Interviewer: The target is a BlaI/MecI/CopY family transcriptional regulator from Streptomyces: MSDHRPSQHVSLEKAILALRGLWDTQRALTALRAAGHEPEEKYTRQILRDLASRGLLVKVQDRPVQYRTEPMNE

The starting antibody Fv, numbered sequentially along its heavy (H:) and light (L:) chains: VH: QVQLKQSGAELMKPGASVKISCKATGYDLKWYEMEWVKQRPGHGLEWIGEIVPYDGEINYNEKFKGKATLTADTSSNTAYMQLSSLTSEDSAVYYCARGPAPDSGDDDPRGLAFWGQGTSVTVSS VL: DIQLTQSPASLSASVGETVTITCRASGNIRNVLAWYQQKQGKSPQLLVYNAKNLADGVPSRFSGSGSGTQYSLKINSLQPEDFGNYYCQHDFSDPSTFGGGTKLELK

Predicted starting complex, target first:
Amino acid sequence: MSDHRPSQHVSLEKAILALRGLWDTQRALTALRAAGHEPEEKYTRQILRDLASRGLLVKVQDRPVQYRTEPMNE
Amino acid sequence: QVQLKQSGAELMKPGASVKISCKATGYDLKWYEMEWVKQRPGHGLEWIGEIVPYDGEINYNEKFKGKATLTADTSSNTAYMQLSSLTSEDSAVYYCARGPAPDSGDDDPRGLAFWGQGTSVTVSS
Amino acid sequence: DIQLTQSPASLSASVGETVTITCRASGNIRNVLAWYQQKQGKSPQLLVYNAKNLADGVPSRFSGSGSGTQYSLKINSLQPEDFGNYYCQHDFSDPSTFGGGTKLELK
Repeated sequence: MSDHRPSQHVSLEKAILALRGLWDTQRALTALRAAGHEPEEKYTRQILRDLASRGLLVKVQDRPVQYRTEPMNE
Repeated sequence: QVQLKQSGAELMKPGASVKISCKATGYDLKWYEMEWVKQRPGHGLEWIGEIVPYDGEINYNEKFKGKATLTADTSSNTAYMQLSSLTSEDSAVYYCARGPAPDSGDDDPRGLAFWGQGTSVTVSS
Repeated sequence: DIQLTQSPASLSASVGETVTITCRASGNIRNVLAWYQQKQGKSPQLLVYNAKNLADGVPSRFSGSGSGTQYSLKINSLQPEDFGNYYCQHDFSDPSTFGGGTKLELK
């Protein structure tokens, strides 16, 4: 298998699906840094919003914005 | 197909207020930044600010605080910019614009890929 | 605030020539720079994002380069439709700012 370098979007989605629970921008930044990225807050917030638009996250707090994962169906 | 359609030209008197609309089609504006840009002859392009409706996040260029007010109506998929206390300095073309759609390819694509057609505001002396 | 100094302010060239427009940032913007073309009476059109990525539908005669504080847009083999105004923009930090523009005119 050739190595591939997942994008920040793919890396964060994978971390969220694996770890689940509550996510805010700081947790997302930490996860992206752990995956070897140099993330920025604005784009990290955009990724989280995109995941919410796709149904993987649900906002549970506005200030500061927090999300939780949706349960995976069996 | 992403499209941004702005309201028509406005001829305004000094001291009045004007509200420019930007109707989005081809995507749900709730999830994305909508940016606003001013263009006057001799002054180039100036960033006014941005709004993210889902978060309620609004960021203004300091130059435009108190002048511009950004809002959005997600039920009509329309963003708005209100300009208050109009002067001749506010005579310009105003654009709404949006960046590329998010995808898993390029990290953090930054650029205004989609533009409205512009709204001309003319403030009479 | 990060300011962009665009040069030249105007440029005359013939069809078939190669031209370069530069954009200098007052601080490191880490390639978060876009280039736009604007023809008279029309909206700006994105040419390049993130310093060197061509936007969809942009001819390959356009290319962006640079890093840190120094960036360039190169147009190889100018075509008649390439004449107009060009702007750089950074979105590295708030506020986003634009360069002063370059008017590209037919010689």

Designer: All structures and outcomes here are computed predictions, untested by experiment.

Interviewer: The first trial is L:F92L, where the phenylalanine grazes the target's E40. Is this a predicted gain in affinity?

Designer: No, predicted affinity falls, and no reliable pose emerges. The ring may help shape CDR-L3, since so faint a contact hardly explains the loss.

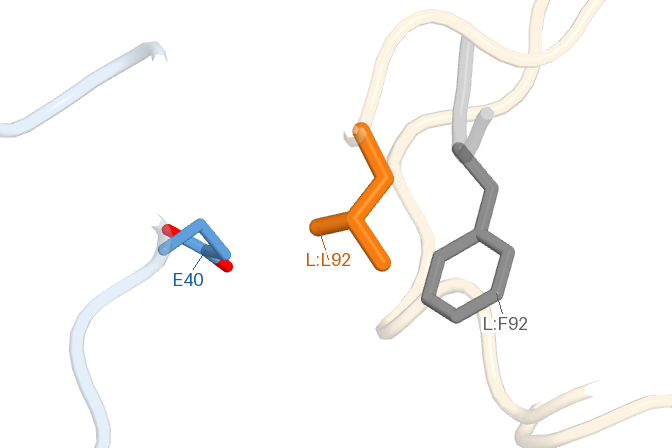
L:F92L near target E40, with the old side chain gray, the new one orange and target residues blue. In every panel, a dashed line is a polar contact in that particular model; some don't hold up in repeat predictions, and the text doesn't count them.

Interviewer: H:E57H replaces a salt bridge partner of the target's R45. Where does it land relative to the baseline?

Designer: On par, in the prediction. Histidine only brushes R45, and H:P102 loses contact with target D50. That salt bridge seems dispensable, but the baseline stays.

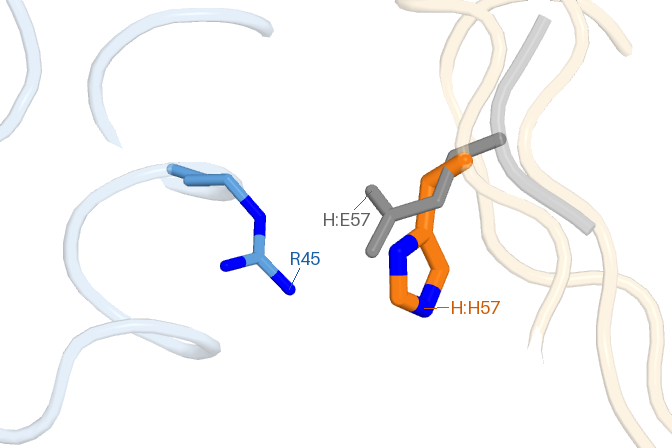
H:E57H beside target R45.

Interviewer: H:G56 in CDR-H2 has no steady target contact. Is H:G56R predicted to be harmful or helpful?

Designer: Helpful, and it enters the baseline. Arginine forms a salt bridge with target D62, and H:Y54 gains packing on A52. The long, positive side chain probably reaches a charge that glycine cannot.

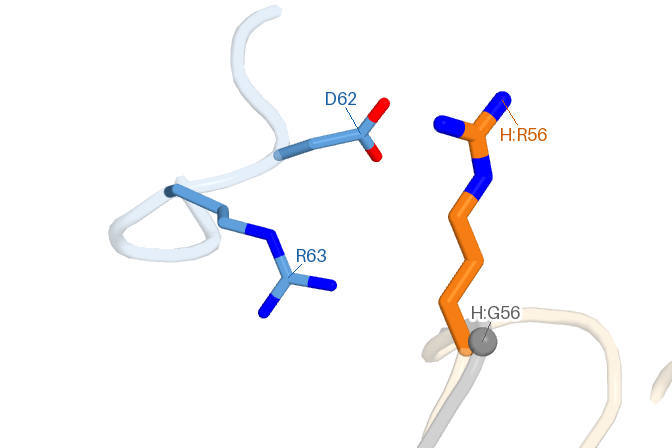
H:G56R with target D62 and R63.

Interviewer: H:V52 packs against the target's R49. Before I order H:V52Y, is it expected to hurt binding?

Designer: Yes, predicted binding suffers badly, with no dependable pose. The site may only accommodate a compact nonpolar side chain.

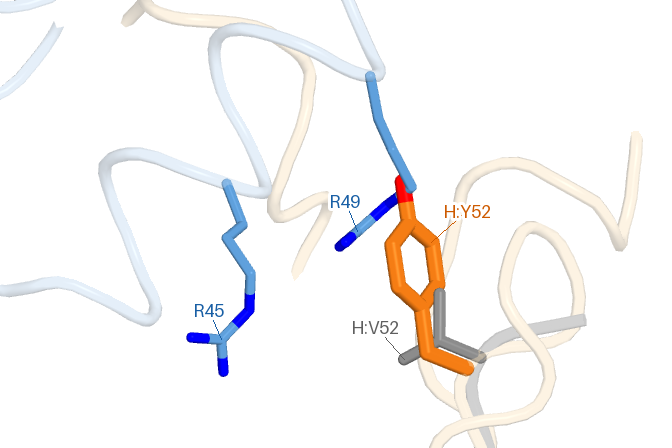
H:V52Y laid onto the earlier design's pose, with target R45 and R49.

Interviewer: H:D108 in CDR-H3 rests on the target's Y43, close to the like charge of E40. Might H:D108F bind more poorly?

Designer: Yes, poorer binding is expected. Phenylalanine still packs on Y43 and H:E33 gains a hydrogen bond to target Q46, but H:R56 now lies near the positive R63. Removing a repulsion isn't enough, perhaps because this loop needs a small polar residue.

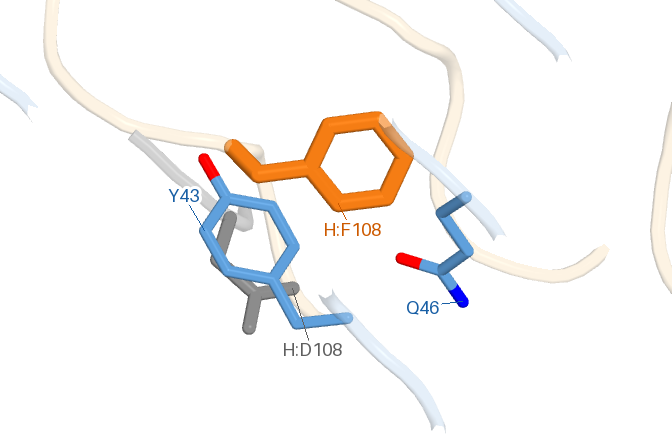
H:D108F with target Y43 and Q46, the old binder laid onto the new pose.

Interviewer: Back to the valine against target R49. Is H:V52D predicted to be the better binder?

Designer: No, it is predicted far worse, without a trustworthy pose. An acid beside arginine sounds attractive, but it gives up nonpolar packing and may crowd the acids already there.

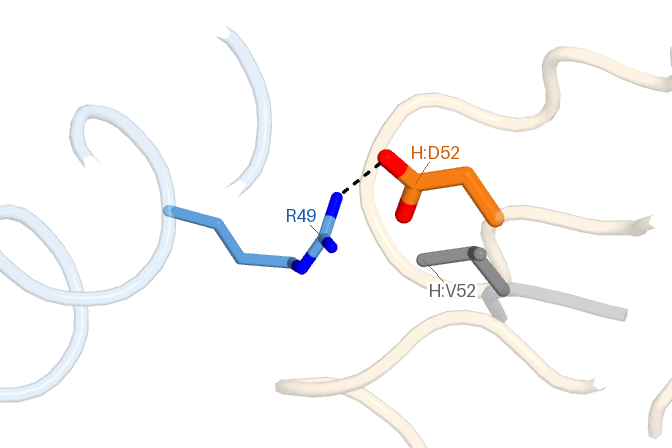
H:V52D beside target R49.

Interviewer: H:E33 in CDR-H1 packs on the target's K42 and forms a salt bridge with R49. Does H:E33D gain affinity?

Designer: Yes, predicted affinity improves, and the change is kept. Aspartate holds the R49 bridge and hydrogen-bonds to Q46, while H:E35 gains a bridge to K42. H:D108 takes over from H:D107 against target S7 and the Q8 backbone. The shorter acid may let its neighbors settle more favorably.

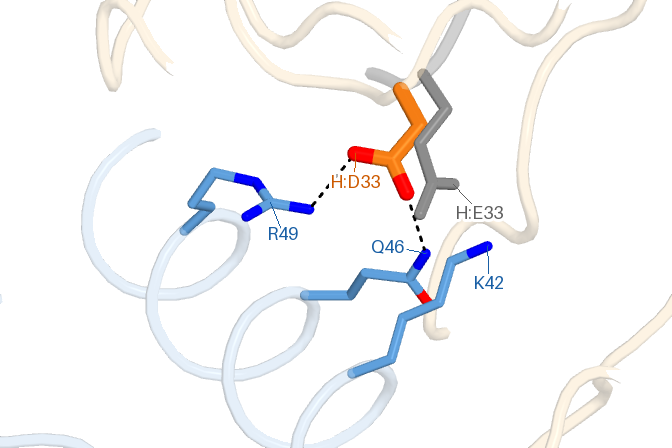
H:E33D with target K42, Q46 and R49.

Interviewer: H:Y54 packs on the target's R49, A52 and K59, and its backbone hydrogen-bonds to K59. Where does H:Y54F land?

Designer: Level with the baseline in the prediction, so tyrosine stays. Phenylalanine trades A52 for target Y67 and keeps the rest, suggesting that the hydroxyl adds little.

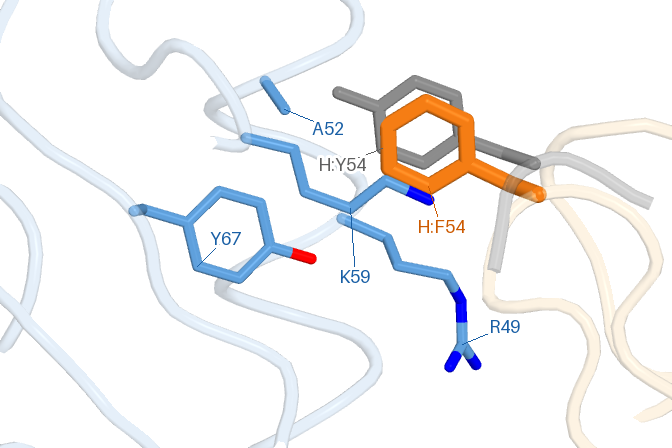
H:Y54F among target R49, A52, K59 and Y67.

Interviewer: H:D106 just skims the target's S7. Is H:D106Y harmful or helpful?

Designer: Neither; it is predicted roughly neutral and isn't adopted. Tyrosine finds no lasting contact, as might be expected at the interface's edge.

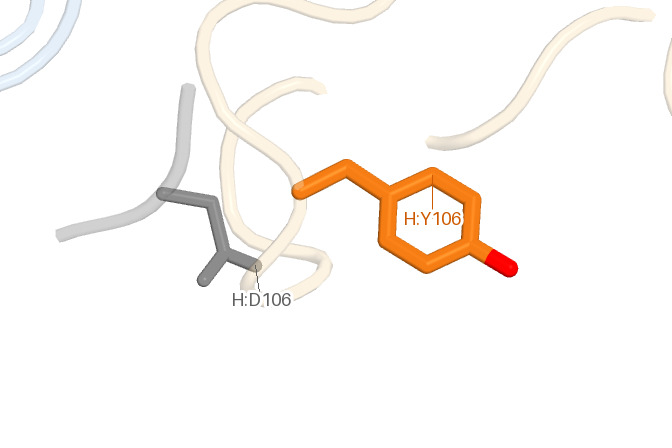
H:D106Y, the old binder laid onto the new pose, with no target residue close enough to draw.

Interviewer: H:D55 packs against the target's R49 and pairs with its charge. Would H:D55Q hurt binding?

Designer: Yes, predicted binding drops sharply. Glutamine hydrogen-bonds to R49 and packs on it and V65, but the salt bridge is gone. H:D33 also loses its bond to Q46, and H:D107 replaces H:D108 at Q8. A neutral amide seems a poor substitute for the charge.

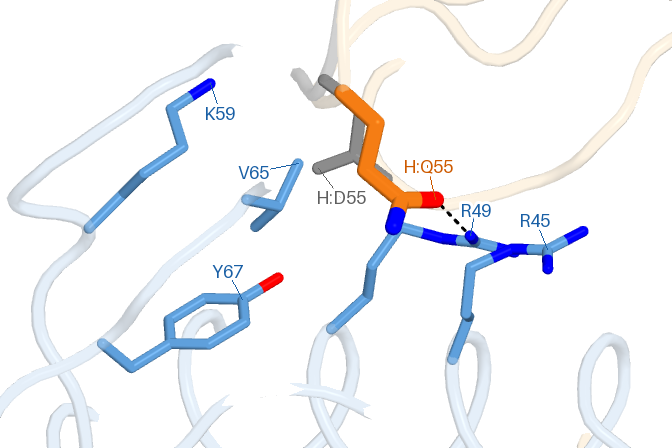
H:D55Q with target R45, R49, K59, V65 and Y67.

Interviewer: This trial combines H:D106N, H:P109G and L:D91E. The first two old residues graze target S7 and Y43 respectively, while L:D91 packs on K42 and forms a salt bridge with it. Might this bind more poorly?

Designer: Yes, much poorer binding is expected. Both light touches persist, and L:E91 keeps the bridge but loses the packing, while L:F92 stops packing on target E40. Glycine may loosen CDR-H3, or glutamate may be too long, but the changes can't be separated.

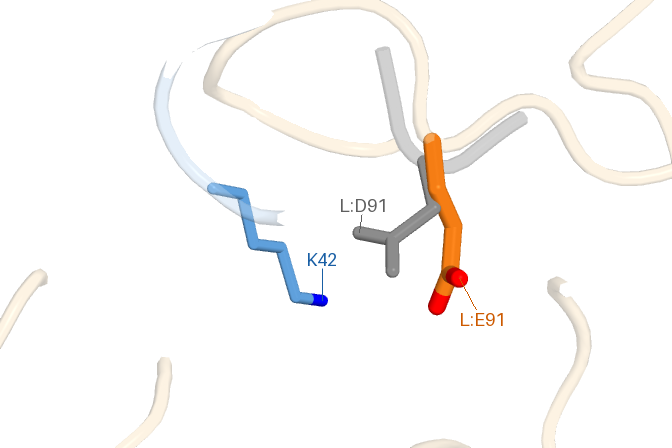
L:D91E beside target K42.

Interviewer: Next come H:D106E, H:D108L and L:F92Y together. H:D106 skims target S7, and L:F92 packs on E40. H:D108 now packs on S7, Q8 and Y43, hydrogen-bonding to Y43 and the Q8 and H9 backbone. Is this variant predicted better?

Designer: No, far worse. Leucine packs on Y43 and Q46, with a backbone bond to Y43, but loses the bonds to Q8 and H9. H:E106 and L:Y92 make only glancing contacts, and H:P102 leaves Y43. The lost hydrogen bonds are a plausible cause, consistent with H:D108F, though no change is isolated here.

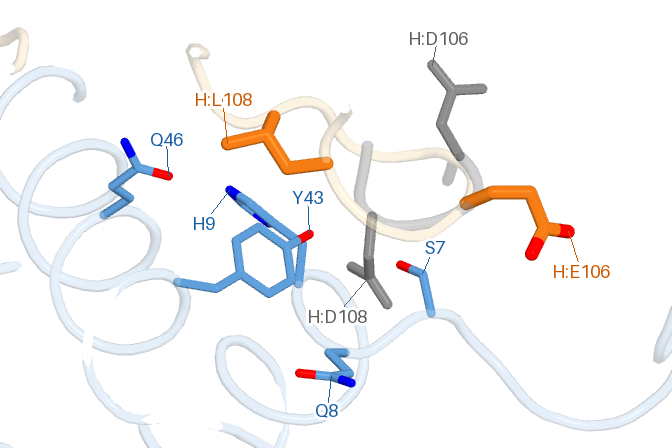
H:D108L and H:D106E with target S7, Q8, H9, Y43 and Q46.

Interviewer: H:Y54L removes the ring lying against target R49, A52 and K59. Does affinity rise?

Designer: No, predicted affinity declines. Leucine keeps R49 and K59, backbone bond included, but reaches neither A52 nor Y67, and H:D55 stops packing on R49. Since phenylalanine is tolerated, a broad aromatic face probably matters.

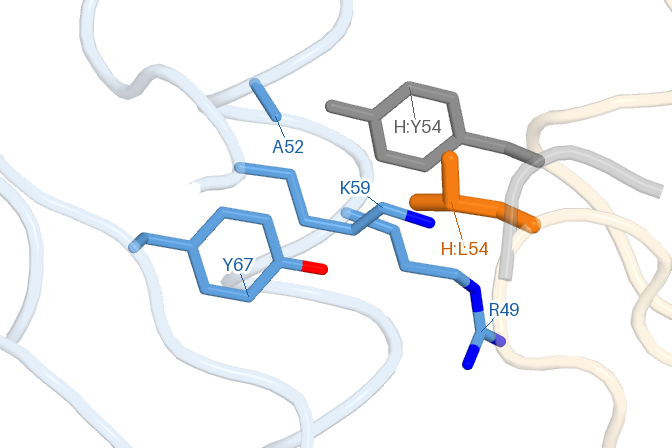
H:Y54L among target R49, A52, K59 and Y67.

Interviewer: H:R110 forms a salt bridge with the target's E40 and packs on Y43. Where does H:R110Y land?

Designer: Far below the baseline in the prediction, with no convincing pose. Tyrosine cannot supply the positive charge that likely anchors CDR-H3 at E40.

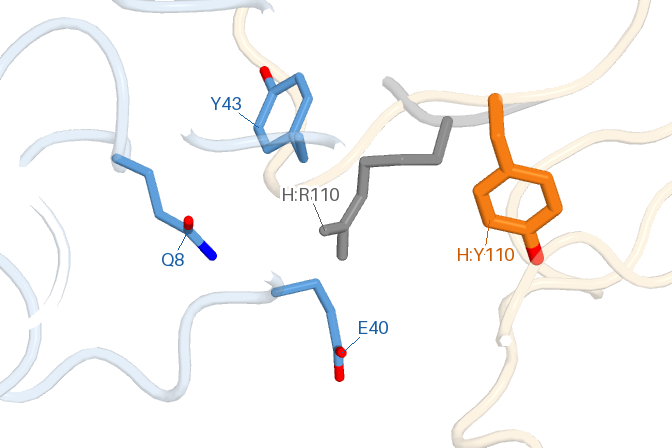
H:R110Y with target Q8, E40 and Y43.

Interviewer: H:W31 lies against A52 and S53 on a target helix. Is H:W31H harmful or helpful?

Designer: Very harmful, by prediction, and the pose becomes uncertain. A smaller, more polar ring probably cannot cover that patch as tryptophan does.

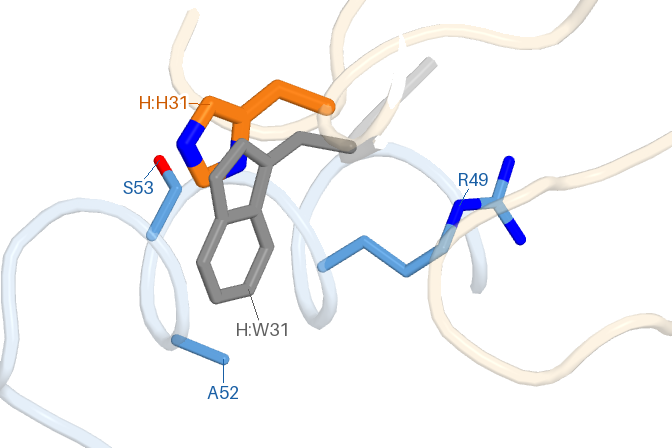
H:W31H laid onto the earlier design's pose, with target R49, A52 and S53.

Interviewer: Now H:D106Y, L:F92Y and L:P95V together. H:D106 brushes target S7, L:F92 packs on E40, and L:P95 has no steady contact. Is binding expected to suffer?

Designer: No, it is predicted to improve, and all three are kept. L:Y92 packs on E40, while H:Y106 and L:V95 make no stable contact. New salt bridges join L:D94 to target R45 and H:D55 to K59, although H:D33 loses its Q46 bond and H:D103 nears the like-charged D50. CDR-L3 may be reshaped, but no single change can take credit; H:D106Y alone is neutral.

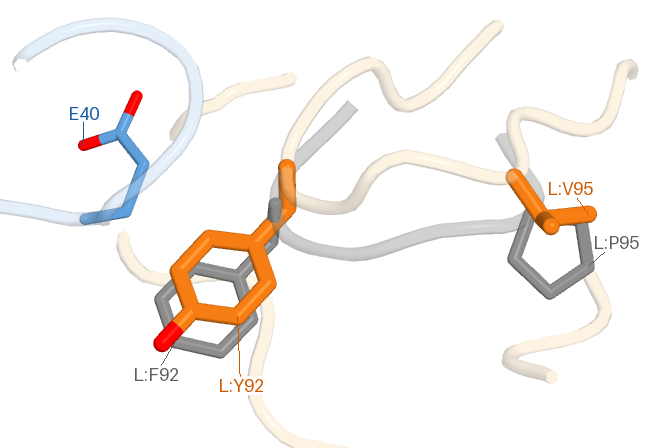
L:F92Y and L:P95V with target E40.

Interviewer: Which design is best overall?

Designer: That last one, carrying H:E33D, H:G56R, H:D106Y, L:F92Y and L:P95V. It is predicted to be far better than the start, with moderate confidence in its interface: VH: QVQLKQSGAELMKPGASVKISCKATGYDLKWYDMEWVKQRPGHGLEWIGEIVPYDREINYNEKFKGKATLTADTSSNTAYMQLSSLTSEDSAVYYCARGPAPDSGYDDPRGLAFWGQGTSVTVSS VL: DIQLTQSPASLSASVGETVTITCRASGNIRNVLAWYQQKQGKSPQLLVYNAKNLADGVPSRFSGSGSGTQYSLKINSLQPEDFGNYYCQHDYSDVSTFGGGTKLELK

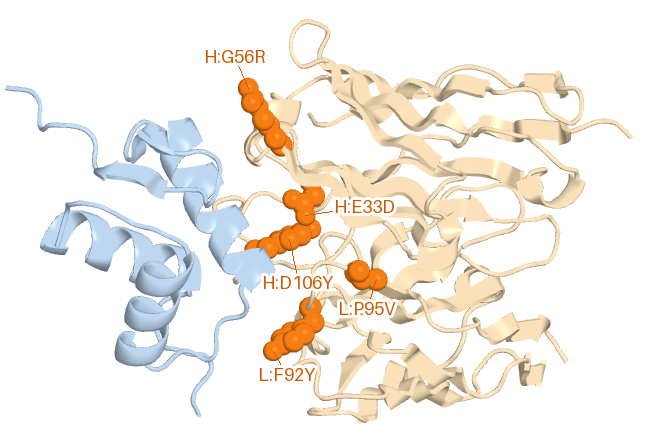
The whole final complex, target pale blue and binder pale orange, with side chains that differ from the start as orange spheres.

Interviewer: What does this target want from a binder?

Designer: The predictions favor acids facing its basic helix: H:D33 and H:D55 at R49, and H:E35, H:E50 and L:D91 at K42. They favor arginines at H:56 and H:110, pairing with target D62 and E40.

For packing, they favor tryptophan at H:31, compact valine at H:52, and aromatic rings at H:54 and L:92. In CDR-H3, H:P102 lies along the target's helical surface, and aspartate at H:108 bonds to its backbone near the N-terminus. H:57 and H:106 look more forgiving.

They argue against bulk or charge at H:52, hydrophobic replacements at H:108, leucine in place of the rings at H:54 or L:92, a smaller ring at H:31, and removing the charge at H:55 or H:110.